Mutating a minibinder against ribonuclease VapC

A phenylalanine near the N-terminus of VapC, a ribonuclease from Brevundimonas, marks the mostly helical site considered here. Its aromatic ring belongs to a surface that mixes nonpolar side chains with glycines, arginines and glutamates.

Target sequence: MKWLLDTNAFSEPGRARPDAGFADWFERTDEADMVLSVVTIGEMDRGLALMAEGARKIRLEAINRGALQAFDGHILPIDLRTARLWGDLSARLKADGLNFGVPDEMIAATALQHGLTVVSRDRRPFDASGCRVLSPWSE

Starting minibinder, 90 residues: PGYIFTEEEEEEFEEIVDELEEEAEEEGDEERRRKVRLLRFLIEILRRRRERAESGEESEEDEEEEREEGRLSNMKINWLIFWLLSQLLQ

Co-folded model of the target and the binder:
Amino acid sequence: MKWLLDTNAFSEPGRARPDAGFADWFERTDEADMVLSVVTIGEMDRGLALMAEGARKIRLEAINRGALQAFDGHILPIDLRTARLWGDLSARLKADGLNFGVPDEMIAATALQHGLTVVSRDRRPFDASGCRVLSPWSE
Amino acid sequence: PGYIFTEEEEEEFEEIVDELEEEAEEEGDEERRRKVRLLRFLIEILRRRRERAESGEESEEDEEEEREEGRLSNMKINWLIFWLLSQLLQ
Repeated sequence: MKWLLDTNAFSEPGRARPDAGFADWFERTDEADMVLSVVTIGEMDRGLALMAEGARKIRLEAINRGALQAFDGHILPIDLRTARLWGDLSARLKADGLNFGVPDEMIAATALQHGLTVVSRDRRPFDASGCRVLSPWSE
Repeated sequence: PGYIFTEEEEEEFEEIVDELEEEAEEEGDEERRRKVRLLRFLIEILRRRRERAESGEESEEDEEEEREEGRLSNMKINWLIFWLLSQLLQ
């Protein structure tokens, strides 16, 4: 395990295809080293839950479940150690006048707990949290 | 080797992708249309790989298609599908 990936890989509006720098990195990187946080899964599920009820929501949930099976064994939990790391981190950020929200701060705490590098387009929360950060996007 | 969708799941996914593309066209949202087309392409790669595995046969056409599809593993394709879905749901 080496890379903790944020959910916003294709966050650049107006682009016709994935960012070339990210795509090059993603193609060359050993997938055995890639992980997600349960927080990322929760954010996805929240997005689905906010959709209007109906056939579209049900079908998108099915697609999401299918894709998520590929991550079996690559999803890191929030446990007692994660929670304690987050508590300390949140207090340090608050002392500096910063608040990035519990989801991003939990991802940062997970990275610190396991010695992982956060892969994110927006490095600000993770830099401020003391994480190693990789941002392979060309812009 | 990562997940490959069943034939039934692929048919369901095609229907959803068609709906998403039509909606993006009606809204004039070019970026969403491009993301939906990429999603369709990734699902099609997994479909082709399932069919090749089931046939047990390889041809020059199959080898050329694999080179054109790139060197992405099934697991990485599923990662891209997850990320595209996360973008489309925001």

All structures and binding effects here are computed estimates that only experiments could confirm. Each variant is compared with the baseline, the best design so far, and every mutation is in the binder.

We begin with E19D, which shortens an acidic side chain in helix 1. The starting design has no reliable pose, so E19 has no known partner. With E19D in place, the binder appears to match the baseline in predicted binding. Its pose is still uncertain, and the mutation is set aside.

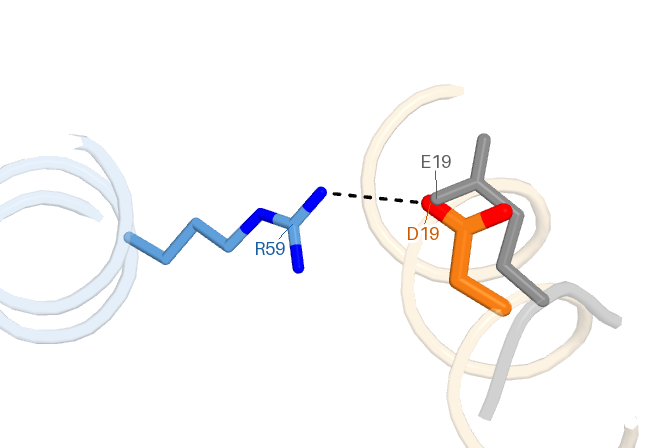
E19D near target R59, with the old binder overlaid on the new pose, the old side chain gray, the new one orange and target residues blue. Throughout, dashed lines are the polar contacts of just the one model drawn; the discussion ignores those that don't recur across predictions.

I81D puts a charge in place of a helix 4 isoleucine whose contacts are also unknown. As a result, predicted affinity decreases, and I81 stays. No dependable pose emerges, but aspartate favors helices poorly and may disturb the binder's own packing.

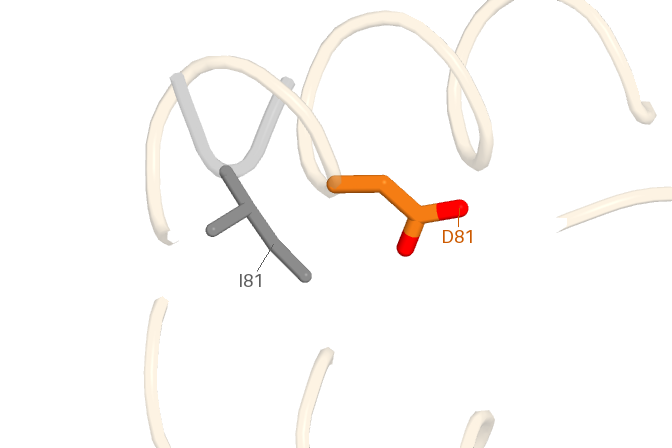
I81D, with the old binder overlaid on the new pose and no target residue close enough to draw.

E19Q removes the charge at position 19 while keeping the length. For this binder, the mutation is predicted to be binding-neutral. The pose remains unresolved, and E19 is retained.

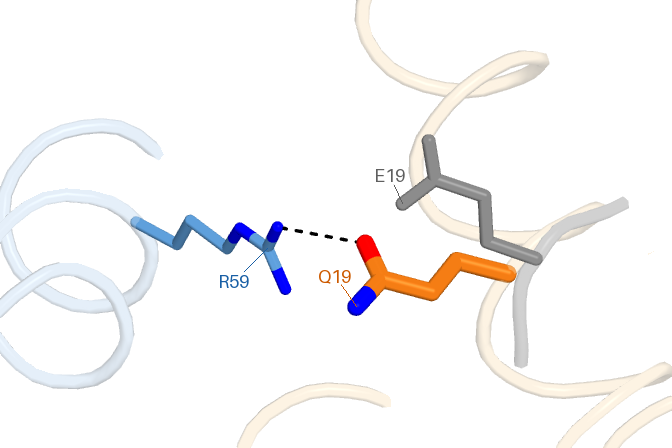
E19Q near target R59, with the old binder overlaid on the new pose.

E9M replaces another helix 1 glutamate, again without known partners. With E9M in place, the binder appears to outbind the baseline in the prediction, and the mutation is kept. A pose can now be read, yet M9 makes no consistent target contact, so the contacts do not explain the gain.

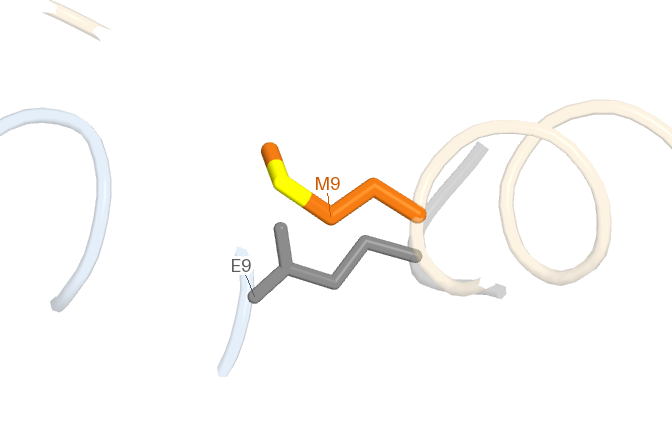
E9M, with no target residue close enough to draw.

E19Q is now paired with K76D. In the baseline, E19 forms a salt bridge with target R59, while K76 in helix 4 lies against target F26 and hydrogen-bonds to the backbone of F26, E27 and T29. As a result of the pair, predicted affinity decreases sharply, and both are dropped. The pose becomes unreliable again. Aspartate cannot donate lysine's hydrogen bonds and glutamine cannot form a salt bridge, so either may contribute.

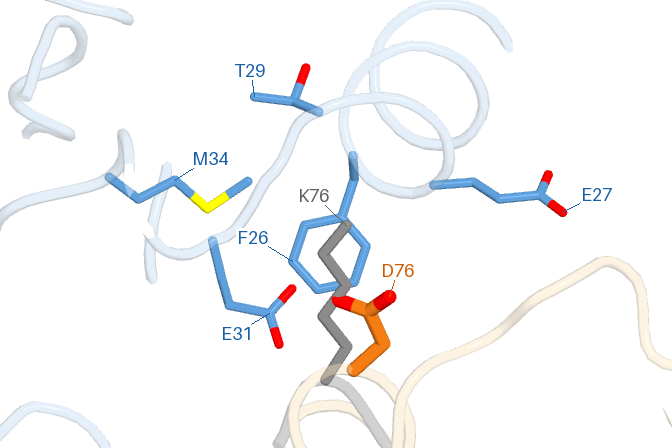
K76D near target F26, E27, T29 and E31, with the variant overlaid on the earlier pose.

K35R comes with L84I. K35 in helix 2 only grazes target A16, and L84 in helix 4 has no stable partner. For this binder, the pair is predicted to help binding, and both join the baseline. R35 hydrogen-bonds to the backbone of target G14 and rests on A16, while I84 packs against G14. Glycine leaves its backbone accessible, which may suit both newcomers, though their effects cannot be separated.

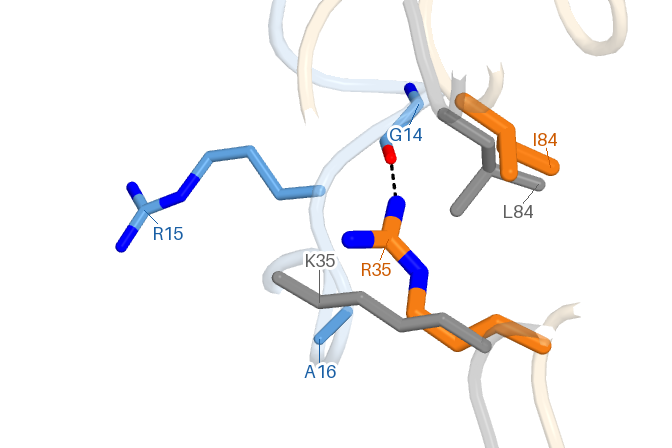
K35R and L84I near target G14, R15 and A16.

E19R reverses the charge facing target R59, and L89W enlarges a helix 4 leucine that touches target R56 and L60. With both in place, the binder appears to underperform the baseline in predicted binding, so neither is kept. W89 adds contact with R59, but R19 brings positive charge close to it, and binder I84 and Q90 lose their packing. Repulsion and crowding are both plausible.

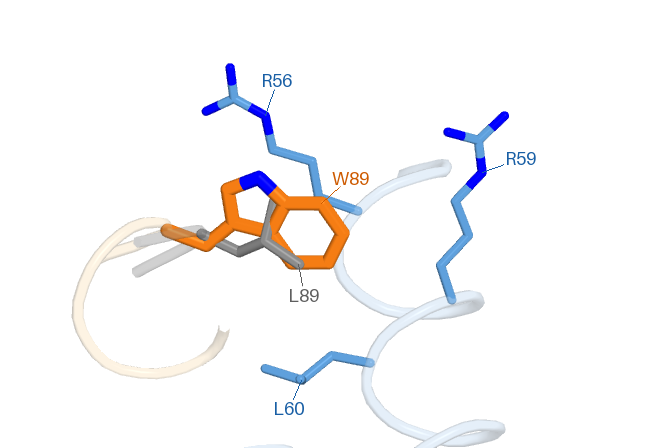
L89W near target R56, R59 and L60.

E68R reverses a charge in helix 3 that has no regular target contact. As a result, predicted affinity holds, and the baseline stands. R68 finds no partner either. Binder E31 gains a salt bridge with target R17 while binder E12 loses one with target R59, perhaps an even trade.

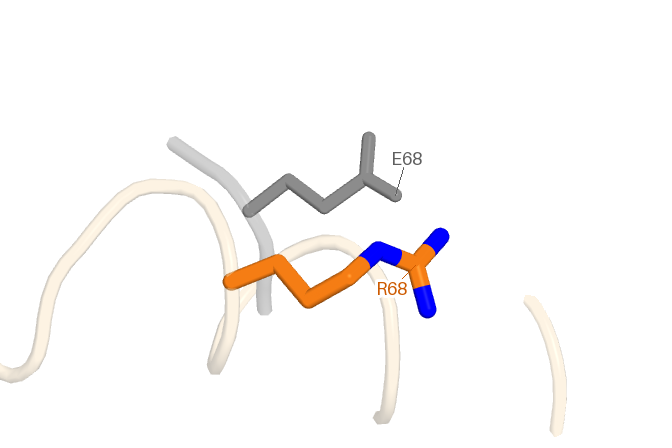
E68R, with no target residue close enough to draw.

K76R is combined with Q87M. Here K76 bonds to the backbone of target F26 and T29, packs against F26 and E31, and forms a salt bridge with E31. Q87 in helix 4 brushes target S11 and G14 through A16. For this binder, the pair is predicted to hinder binding and is discarded. R76 keeps the polar contacts and M87 settles on G14, but packing is lost between position 76 and target E31, and between binder L72 and target E27. Arginine may fit less snugly, though neither mutation is isolated.

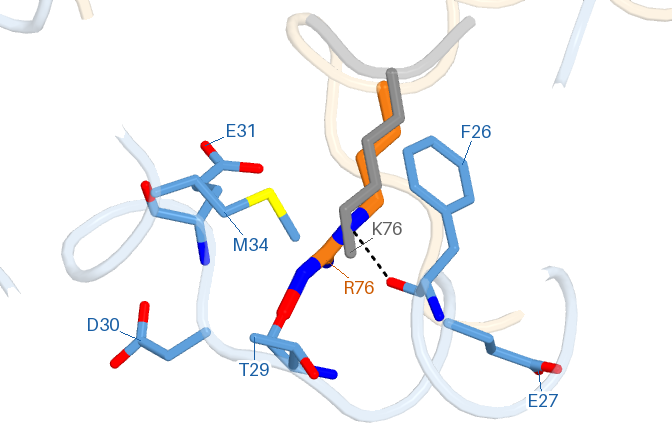
K76R near target F26, E27, T29 and E31.

E12L and M75L come next. E12 in helix 1 pairs with target R59, and M75 in helix 4 lies on target E31, A70 and F71. With both in place, the binder appears to match the baseline's predicted affinity, and neither is adopted. L75 keeps the same partners, while L12 packs against target R59, A62 and I63, possibly compensating for the lost salt bridge.

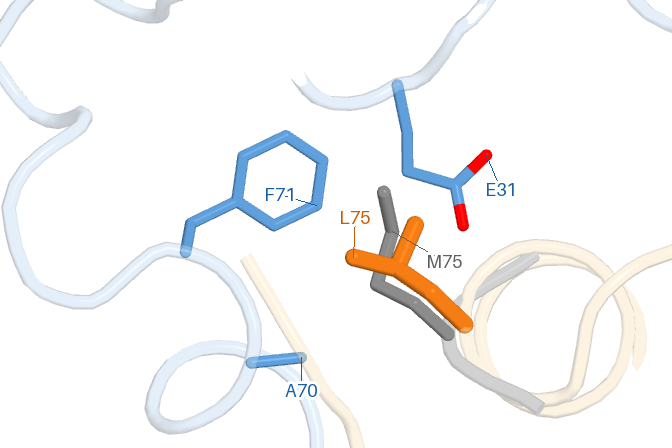
M75L near target E31, A70 and F71.

M75L is then tried alone, against the same target patch. As a result, predicted affinity holds, and M75 stays. Leucine again preserves methionine's contacts, suggesting that either nonpolar side chain serves.

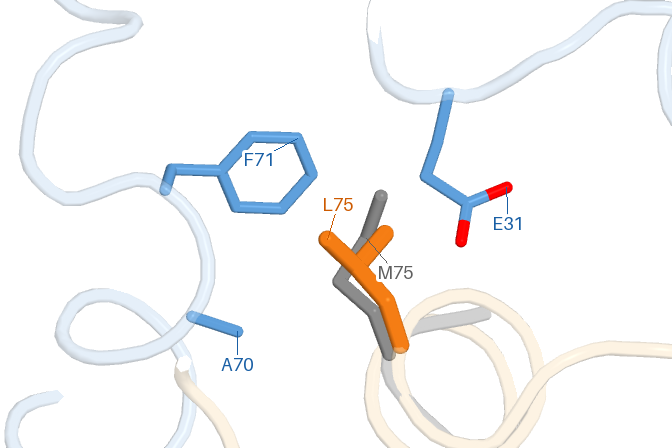
M75L by itself near target E31, A70 and F71.

E15D shortens another helix 1 glutamate that forms a salt bridge with target R59. For this binder, E15D is predicted to be binding-neutral and is not retained. D15 no longer reaches the target consistently, but the neighboring glutamates may be enough to satisfy R59.

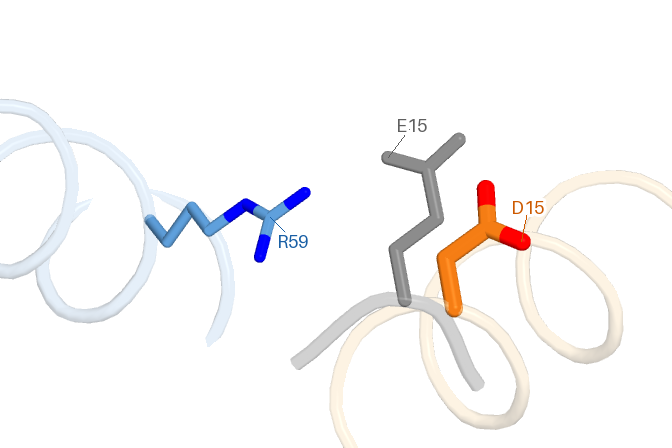
E15D near target R59.

R34N removes a helix 2 charge close to target R17, and I84M alters the residue lying on target G14. With both in place, the binder appears to match the baseline in the prediction, so nothing is carried forward. N34 has no lasting contact, and M84 still covers G14. Any relief from repulsion may be offset by binder E12 losing its bridge to target R59.

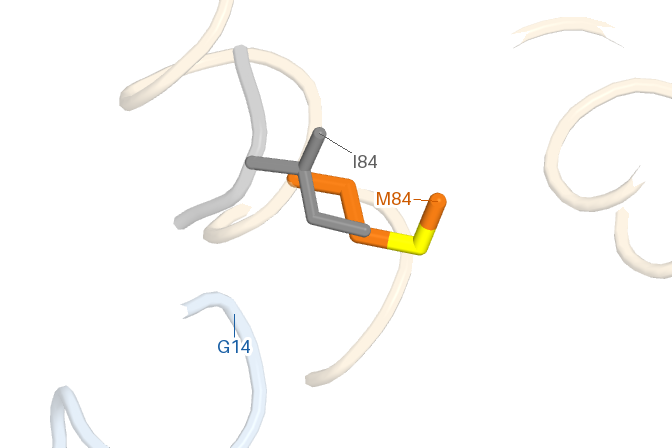
I84M near target G14.

R35D replaces the arginine that bonds to the backbone of target G14 and touches A16. As a result, predicted affinity decreases, and R35 stays. D35 loses both contacts, and binder Q90 leaves target M51. Aspartate is probably too short, and it cannot donate a hydrogen bond to a backbone carbonyl.

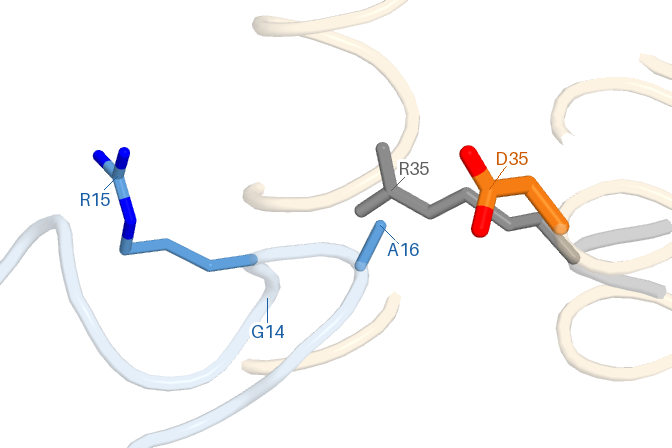
R35D near target G14, R15 and A16.

W83N shrinks a helix 4 tryptophan that hydrogen-bonds to the backbone of target F10 and packs against F10, S11 and M44. For this binder, W83N is predicted to help binding and enters the baseline. N83 keeps the hydrogen bond and the packing on F10 and S11 but gives up M44, while binder I84 slips off target G14. A compact donor may fit with less strain, although the contacts alone do not explain the gain.

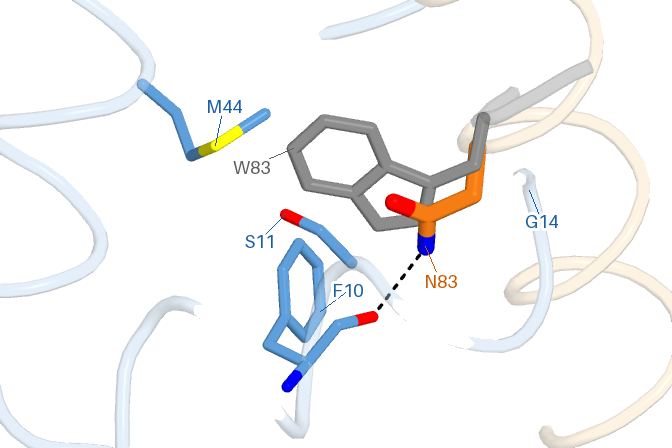
W83N near target F10, S11, G14 and M44.

E68R returns alongside N78F. E68 still has no stable partner, while N78 in helix 4 touches target A67 and bonds to its backbone. With both in place, the binder appears to outbind the baseline in the prediction, and both are kept. R68 stays free of the target, whereas F78 lies over target G66 and A70, small residues that leave room for a ring. E68R alone was neutral on an earlier baseline, so N78F is the likelier cause.

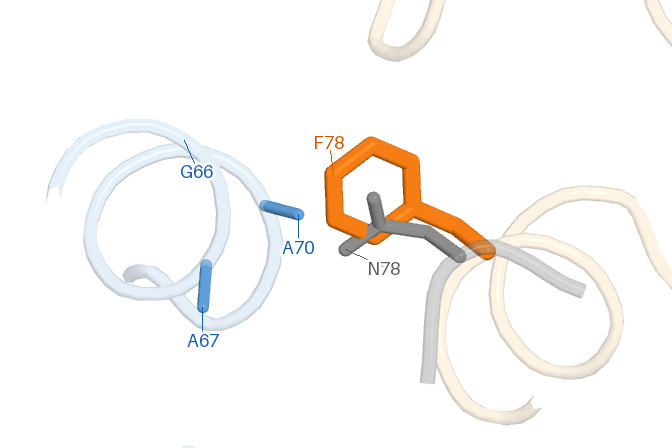
N78F near target G66, A67 and A70.

L80V trims a helix 4 leucine that rests on target P13. As a result, predicted affinity increases, and the mutation is kept. V80 only skims target P13 and F26. Elsewhere some contacts fade, but binder E12, F13 and L89 gain packing on target A62, I63 and R56, respectively, so the smaller residue may let the binder reseat itself.

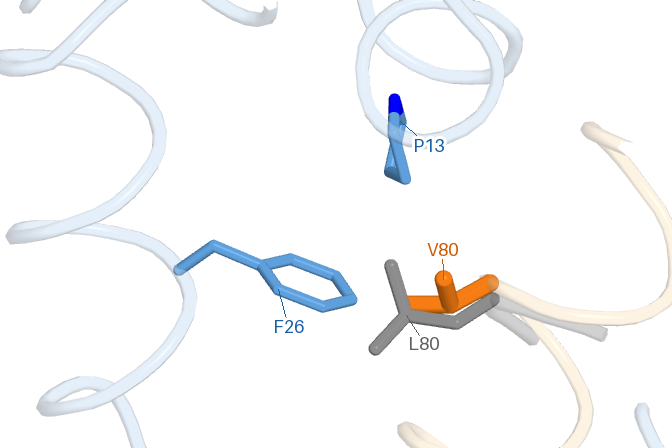
L80V near target P13 and F26.

This last variant is the best overall, carrying E9M, K35R, E68R, N78F, L80V, W83N and L84I. It has a confidently modelled interface and is predicted to bind far better than the start.

Final sequence: PGYIFTEEMEEEFEEIVDELEEEAEEEGDEERRRRVRLLRFLIEILRRRRERAESGEESEEDEEEERREGRLSNMKIFWVIFNILSQLLQ

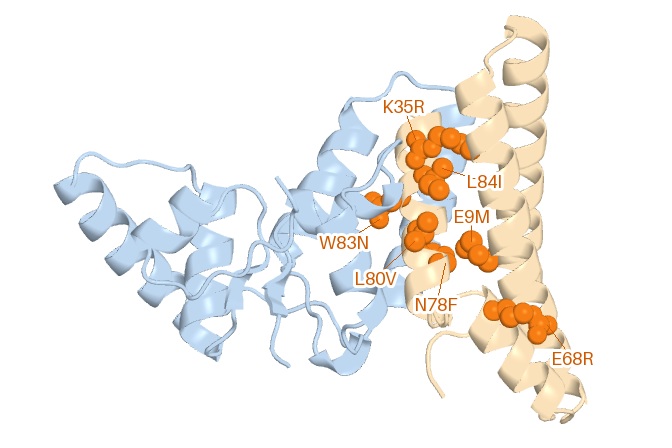
The final complex, with the target pale blue, the binder pale orange and side chains that differ from the start as orange spheres.

The predictions favor an interface carried by the binder's helix 4. W79 and F82, never mutated here, set their rings against the nonpolar surface around target F10, with W79 reaching F26 and F71, and F82 reaching M44 and I63. An aromatic ring at binder position 78 suits target G66 and A70, methionine or leucine serves at 75, and L85 and L89 cover target I63 and L60. Smaller side chains are favored at 80 and 83, with a hydrogen-bond donor at 83 for the target's F10 backbone.

Around this core, the models favor long, positive donors: binder R35 for the backbone of target G14, and binder K76 for that of target F26, E27 and T29. Helix 1 glutamates complement target R56 and R59, although E12 and E15 each tolerate a substitution. The predictions argue against aspartate at binder positions 35 and 81 and, less certainly because they were tried only in pairs, against aspartate or arginine at 76, arginine at 19, methionine at 87 and tryptophan at 89.